A nanobody against an antibiotic biosynthesis monooxygenase

The surface that this nanobody covered on the antibiotic biosynthesis monooxygenase of Deinococcus psychrotolerans was made of helices, neighbouring strands and a short piece of loop. Much of it was nonpolar, with alanines, valines and leucines lying among a few polar side chains. Everything described here, structures and outcomes alike, was computed with a predictive model and may not match real binding.

Target sequence: MMSTSVFIRHVTQPGERETVHSIWERHMAPNITTNGDHEAYFYCFDDNNQDVIVVYQQYTNAESAASFLQTPAYLAYLQEVEPYLMGPAEVTAASPIWVKKTS

Starting nanobody: QVQLVESGGGSVQAGGSLRLSCAASGQISSFQVVGWFRQAPGKEREGVAALYTVFKVAYYADSVKGRFTVSLDNAKNTVYLQMNSLKPEDTALYYCAASHSLSAIIFDPNSYQYWGQGTQVTVSA

Folding the sequences together gives this model.
Amino acid sequence: MMSTSVFIRHVTQPGERETVHSIWERHMAPNITTNGDHEAYFYCFDDNNQDVIVVYQQYTNAESAASFLQTPAYLAYLQEVEPYLMGPAEVTAASPIWVKKTS
Amino acid sequence: QVQLVESGGGSVQAGGSLRLSCAASGQISSFQVVGWFRQAPGKEREGVAALYTVFKVAYYADSVKGRFTVSLDNAKNTVYLQMNSLKPEDTALYYCAASHSLSAIIFDPNSYQYWGQGTQVTVSA
């Protein structure tokens, strides 16, 4: 089956985007690096809104995307970061129907 | 302003089937997680099944795996719990619950902000 794309948009509390980034880097970057089901991961700062983070990630399938949300590391990250966010993330799951090949 | 309303409960003999419905007054697809919980008299509320709506992936408590199935009908704004091969120990008040956040611990009732009133399921030996 095809990979699952996940687009995420977080709004942080005013002035807290670097705080959120630091928490993410401590908890999530190591776990993403070792997770074979993460095919791609782009953690981005919105260039036009200093309190917005956008993330693109790609998983081998929908089950692996859901499974990652149940890991203790992901849950610990979310508990630590929650006070610095302005509510739940906007999340879109999608099917990548065309991908530019890079070699 | 979302309200959840369960229906489909009733009495059935062991081995029978029931389908529970959880209808939402708002867009149920705006929730990231929908869960089914149950509470038997004198017991704590326990998670039975949960669906990540954005991924359409479901998880089940061990006691119901292979017997219960969650599904979502976006057009009817309804989540279903199909319960097959029912046992007397499945007797309980069944609740649907919803969360806007993927941070929900899927079988922890405290992770859910919206709850229905419950529908009774009674399974006779």

Residues are numbered sequentially along each chain, without an antibody numbering scheme. At the start, the binder's CDR2 lay across both helix and strands: Y52 touched target A66 and L69, V54 touched V91 and A93, and F55 reached V6, A65, A66, L69 and A93. Binder V57 sat against target A62, E63 and A66, while Y59 met A66, S67 and Q70. In CDR3, H100 touched target P88, L102 touched L69 and V91, and S103 touched L78. In CDR1, Q32 hydrogen-bonded to the backbone of target A89. Each step was compared with the baseline, the best design up to that point.

The first step, I106F in CDR3, was predicted to be harmful. The isoleucine had only grazed target Q70, whereas the phenylalanine rested against it, and binder Y52 gained a hydrogen bond to the same glutamine. However, binder L102 lost target V91. The ring may have disturbed the loop, trading a nonpolar contact for a less useful polar neighbour.

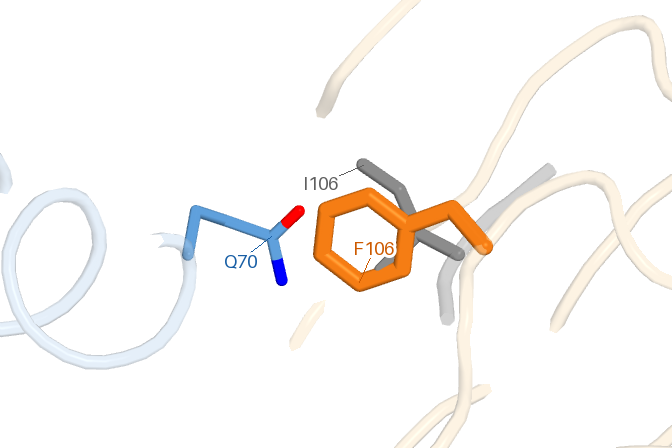
I106F beside target Q70, with the old side chain in gray, the new one in orange and target residues in blue. Only one of the repeated predictions is pictured each time, with dashes for its possible hydrogen bonds; the discussion ignores those that don't recur across predictions.

V57L in CDR2 was predicted to be very harmful. The valine had fitted against target A62, E63 and A66, but with leucine the model could not place the binder reliably. Alanines allow a partner to come close to a helix, so there may have been no room for a longer side chain.

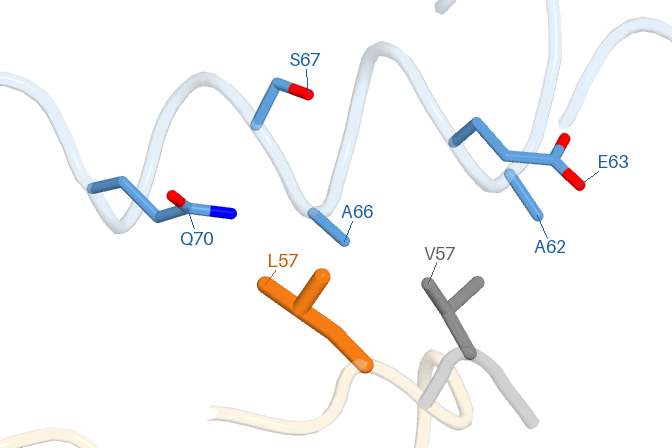
V57L with target A62, E63, A66, S67 and Q70.

Together, Y52T in CDR2 and H100Y in CDR3 were also predicted to be very harmful. Y52 had covered target A66 and L69, and H100 had touched P88, but the mutant's position on the target was too uncertain to interpret. Threonine offers far less surface than tyrosine, although either mutation could have been responsible.

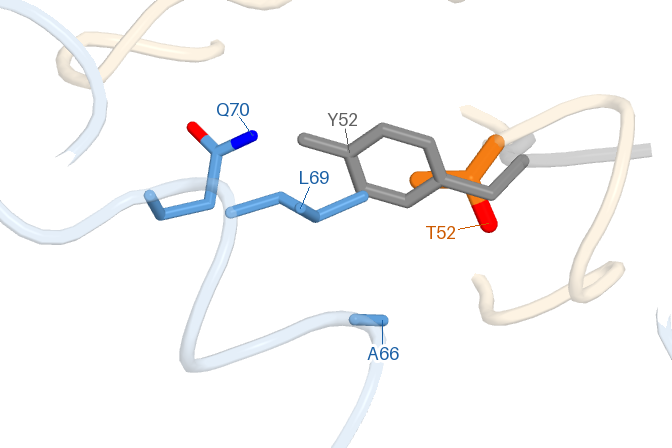
Y52T with target A66, L69 and Q70.

A104P in CDR3 was predicted to be helpful. The alanine had made no lasting contact, while the proline settled against target Y74 and L75. Binder I105 also reached L75, Q32 reached V91, and Y52 hydrogen-bonded to Q70, although Y59 lost its bond to the S67 backbone and S103 left L78. Proline restricts the backbone and presents a nonpolar ring, so it plausibly both steadied the loop and covered more of the helix. This design became the baseline.

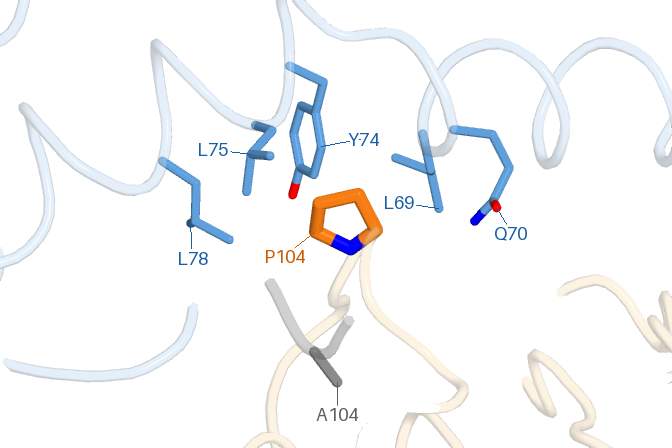
A104P, with the old binder laid onto the new pose, near target L69, Q70, Y74, L75 and L78.

The prediction for Y59L in CDR2 was that it would be harmful. Tyrosine had spanned target A66 and Q70, whereas leucine kept only Q70, and binder F55 lost L69. The broad ring seemed better suited to lying along this helix and may have helped to seat the rest of CDR2.

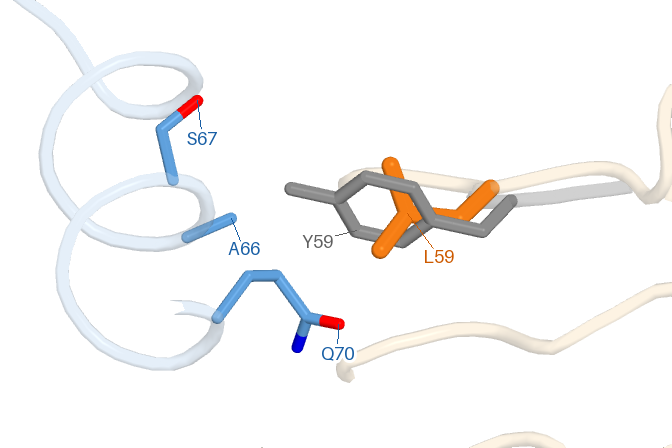
Y59L with target A66, S67 and Q70.

Q32Y in CDR1 was predicted to be harmless, leaving the design about level. Like glutamine, tyrosine hydrogen-bonded to the backbone of target A89 and touched V91. Elsewhere, binder S103 gained a bond to the L69 backbone and I106 met Q70, while V54 lost V91 and Y59 lost A66 and Q70. These changes apparently cancelled out, and the baseline kept Q32.

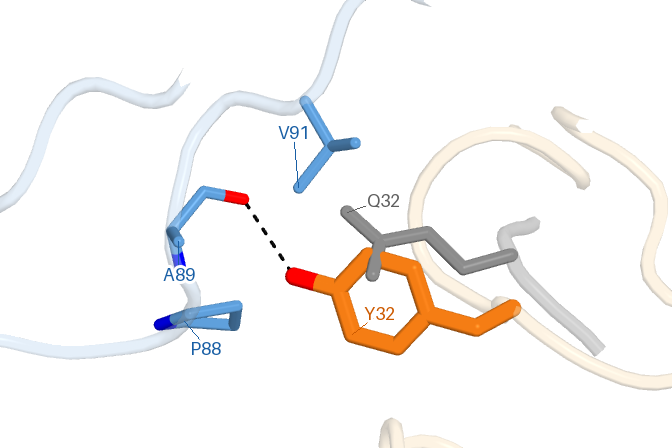
Q32Y with target P88, A89 and V91.

S99V in CDR3 was predicted to be very harmful. Neither serine nor valine made steady contact with the target, yet binder L102 lost V91. Any effect was probably indirect, through the shape of the loop in this sequence, and the contacts did not explain its size.

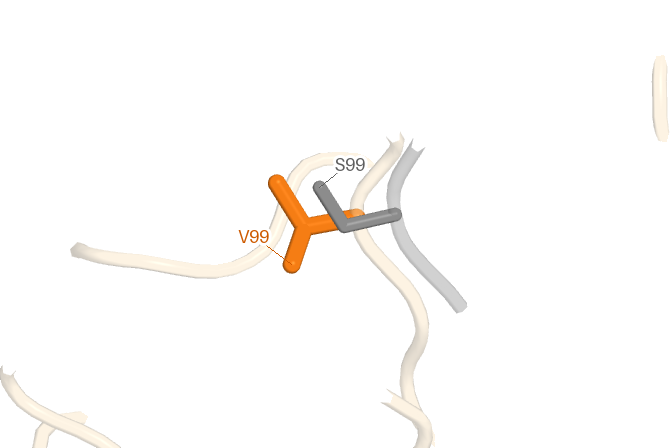
S99V, with no target residue close enough to be drawn.

The next step, I105L in CDR3, was predicted to be helpful. Both side chains touched target L75, and no contact was gained or lost elsewhere. Leucine branches farther from the backbone, which may have eased the fit, but the contacts alone gave no reason. The baseline now carried A104P and I105L.

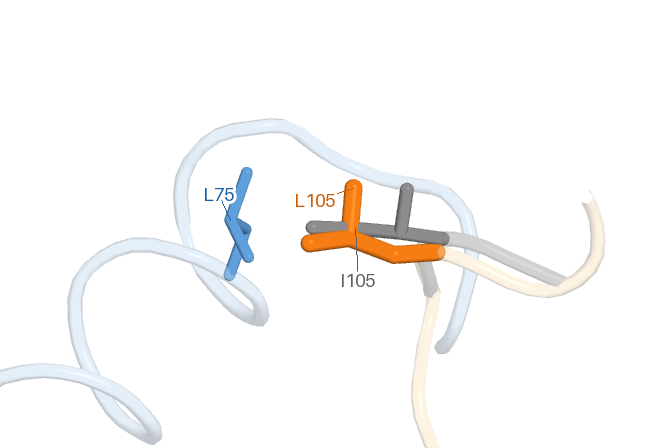
I105L beside target L75.

Combining L102W and L105F in CDR3 was predicted to be very harmful. W102 kept target L69 and V91 and leaned on Y74, but the hydrogen bond from the baseline's L102 backbone to Y74 was gone. F105 still touched L75, while binder P104 lost Y74. The larger rings may have crowded the loop, though their effects could not be separated.

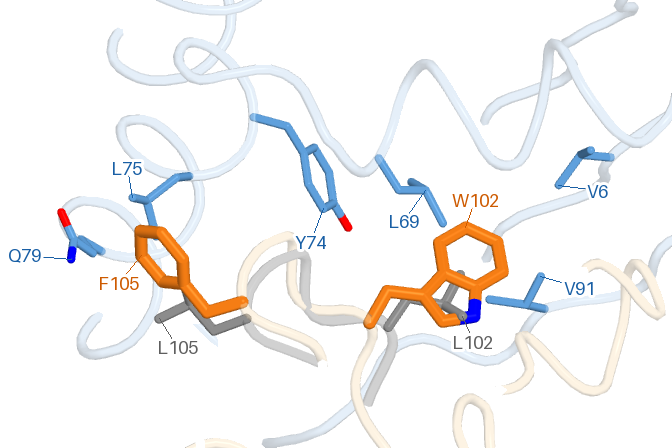
L102W and L105F with target V6, L69, Y74, L75, Q79 and V91.

Q32Y, tried again on the baseline containing L105, was predicted to be harmful. Here glutamine touched only target V91, and tyrosine added a hydrogen bond to the A89 backbone. Binder Y52 gained contact with Q70, and S103 with L75 and the L69 backbone. Against that, Y59 lost A66 and Q70, and H100 lost P88. A local gain seemed to have been outweighed by shifts across the interface.

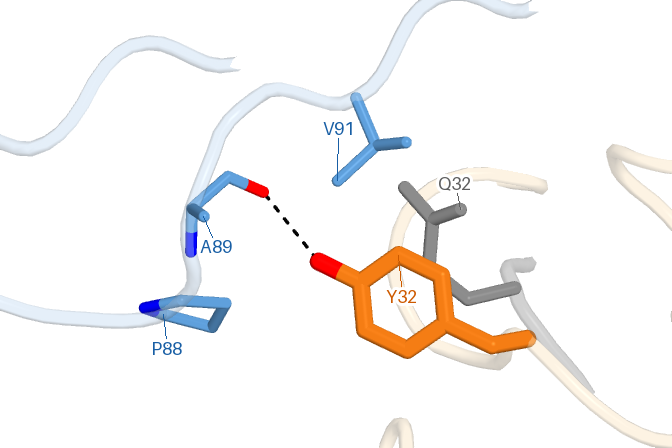
Q32Y on the L105 baseline, with target P88, A89 and V91.

Enlarging a CDR2 ring through F55W was predicted to be harmful. Tryptophan retained target V6, A65, A66 and L69, but exchanged A93 on the strand for A62 on the helix. Phenylalanine apparently fitted the junction between helix and strands better than the bulkier indole did.

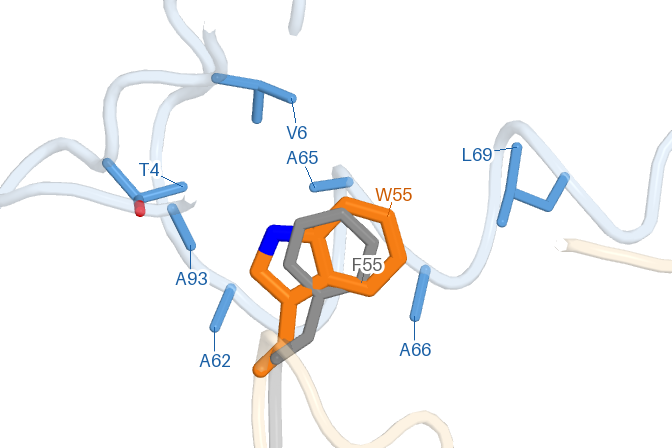
F55W with target T4, V6, A62, A65, A66, L69 and A93.

The pairing of Q32R in CDR1 with L102T in CDR3 was predicted to be harmful. R32 hydrogen-bonded to the backbone of target A89, T102 touched L69 and hydrogen-bonded to Y74, and binder Y52 gained contact with Q70. Both mutated positions, however, let go of V91. Polar contacts probably compensated poorly for uncovering this valine, but neither mutation was tested alone.

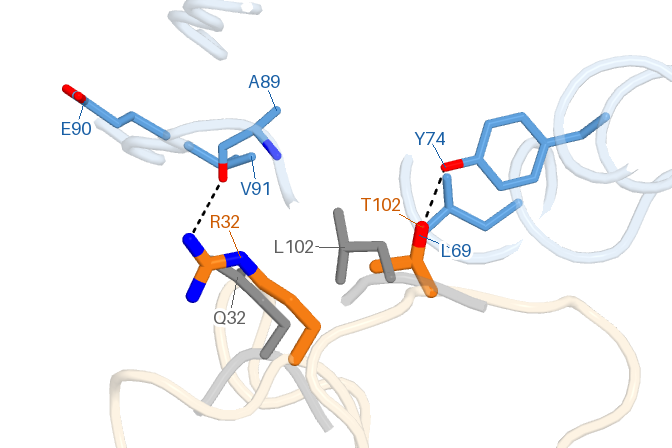
L102T and Q32R with target L69, Y74, A89, E90 and V91.

For I106Y in CDR3, the predicted effect was very harmful. Tyrosine lay against target Q70, which isoleucine had only brushed, and binder S103 gained Y74 and a bond to the L69 backbone. Meanwhile P104 lost Y74 and L75, and Y59 lost A66. As with phenylalanine, a ring here seemed to reach Q70 at the expense of nonpolar contacts elsewhere.

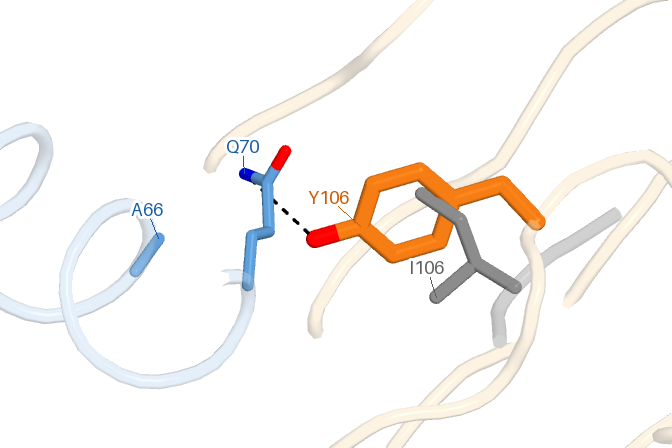
I106Y with target A66 and Q70.

P104I in CDR3 was predicted to be harmful. In the baseline, proline touched target Y74 and L75, and its backbone hydrogen-bonded to Q70. Isoleucine merely skimmed L75 and L78. Binder S101, S103 and I106 picked up P88, L78 and Q70 respectively, while F55 lost L69. The rearrangement suggested that proline supplied a shape that nonpolar bulk could not replace.

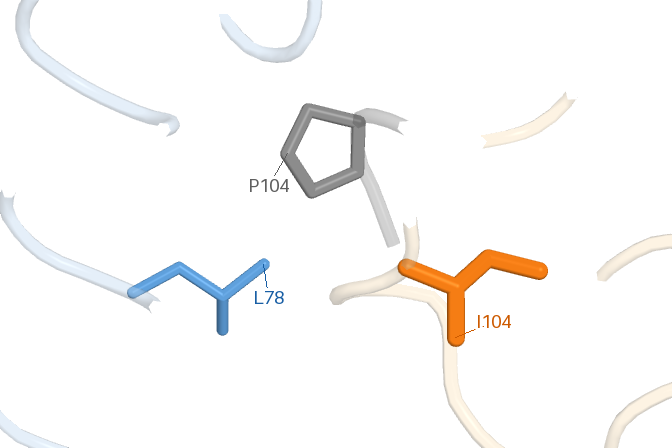
P104I, with the old binder laid onto the new pose, near target L78.

Q32Y in CDR1 and S99V in CDR3, made together, were predicted to be helpful. Y32 kept the contact with target V91 and added a hydrogen bond to its backbone. V99 still had no steady target contact, but binder P104 extended to L78, while H100 lost P88. Q32Y alone had been harmful on this same baseline, and S99V had been very harmful on an earlier one, so the benefit appeared to depend on the combination. Perhaps valine shaped the loop so that tyrosine could bond to V91 instead of A89. Both mutations entered the baseline.

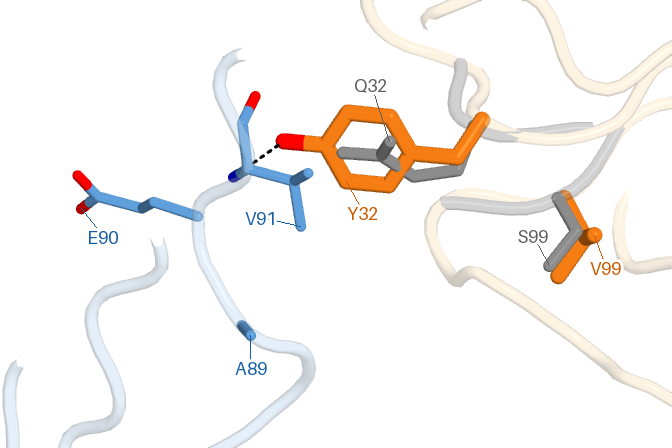
Q32Y and S99V with target A89, E90 and V91.

Y32R in CDR1 with L102F in CDR3 was predicted to be harmful. R32 touched target V91 without bonding to its backbone. F102 kept L69 and V91 and lay against Y74, but lost the backbone hydrogen bond to it. Binder Y52 and P104 gained contact with Q70 and V54 with A93, while P104 left L78. Either lost bond could have contributed.

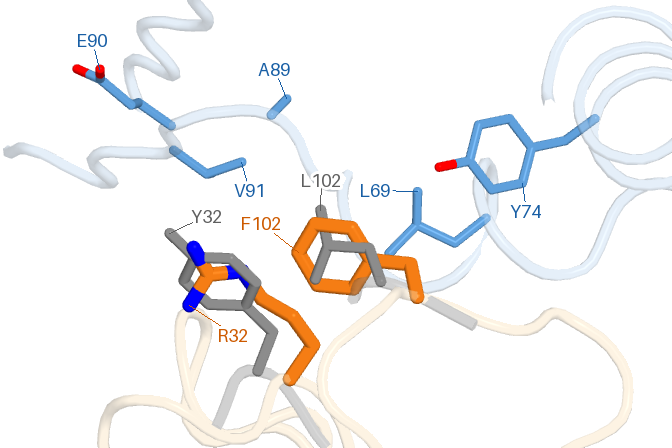
L102F and Y32R with target L69, Y74, A89, E90 and V91.

A step combining Y32L in CDR1 and P104G in CDR3 was predicted to be very harmful. L32 touched target L69 instead of V91, and G104 kept only a faint contact with L75, giving up Q70, Y74 and L78. Binder F55 lost T4, Y59 lost A66 and L102 lost L69, despite gains by Y52, V54 and H100. Leucine has no hydroxyl to offer and glycine loosens a loop, so both may have played a part.

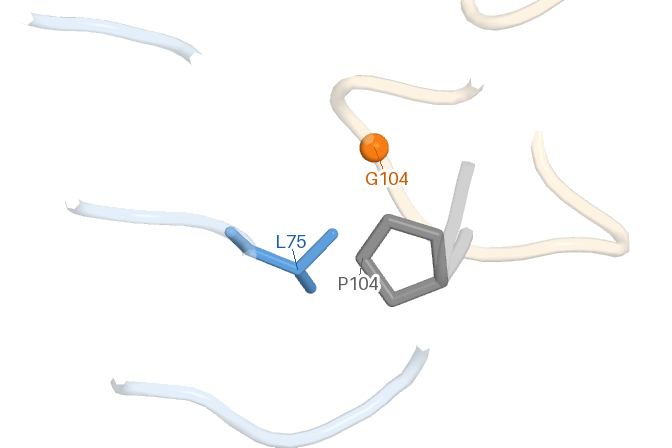
P104G, with the old binder laid onto the new pose, near target L75.

S103A in CDR3 was predicted to be harmless, with no appreciable change. Serine had scarcely reached target Q70, and alanine made no steady contact. The hydroxyl therefore seemed dispensable, and the baseline retained serine.

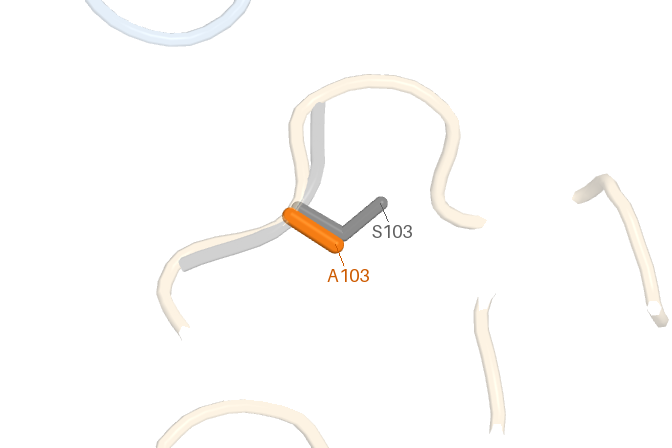
S103A, with no target residue close enough to be drawn.

L102F and S103R, both in CDR3, were predicted to be harmful in combination. Arginine formed a salt bridge with target E82, and binder Y52 and V54 gained contact with Q70 and A93. F102 kept L69 and V91 but again lacked the backbone bond to Y74. A peripheral salt bridge competes with water and may have added little, though the pair did not reveal its separate worth.

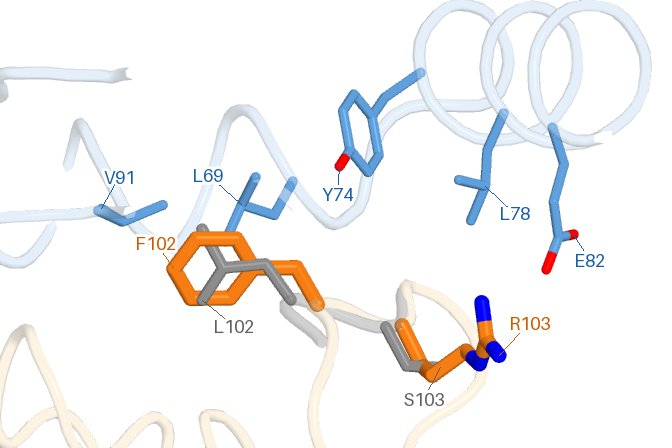
L102F and S103R with target L69, Y74, L78, E82 and V91.

The best design overall carried Q32Y, S99V, A104P and I105L. It was predicted to be far better than the starting nanobody, and its interface was modelled with confidence.

Final nanobody: QVQLVESGGGSVQAGGSLRLSCAASGQISSFYVVGWFRQAPGKEREGVAALYTVFKVAYYADSVKGRFTVSLDNAKNTVYLQMNSLKPEDTALYYCAAVHSLSPLIFDPNSYQYWGQGTQVTVSA

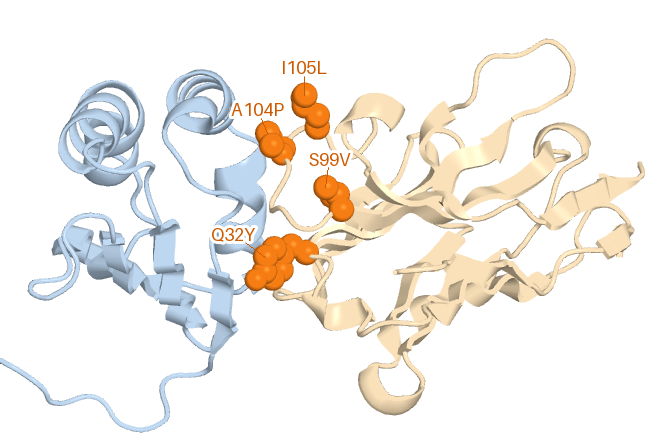
The whole final complex, with the target in pale blue, the binder in pale orange and side chains that differ from the start as orange spheres.

On this target, the predictions favored closely fitted nonpolar side chains supported by hydrogen bonds involving the backbone. In CDR2, that meant a compact V57 against target A62, E63 and A66, and F55 bridging the helix and the strand residues T4, V6 and A93. Binder Y52 and Y59 lay along the helix around A66, hydrogen-bonding to Q70 and the S67 backbone respectively. In CDR3, the preferred arrangement was L102 between target L69 and V91 with its backbone bonded to Y74, proline at 104 against Y74, L75 and L78, and leucine at 105 against L75. Tyrosine at binder position 32, engaging V91 and its backbone, was favored only together with V99, while position 103 tolerated serine or alanine.

The predictions disfavored more bulk at binder positions 55 and 57, leucine at 59, aromatic rings at 106 and the replacement of P104. Every variant that replaced L102 also fared worse, though each carried another mutation. New contacts at the rim were generally not enough when the existing fit against the helices or V91 was disturbed.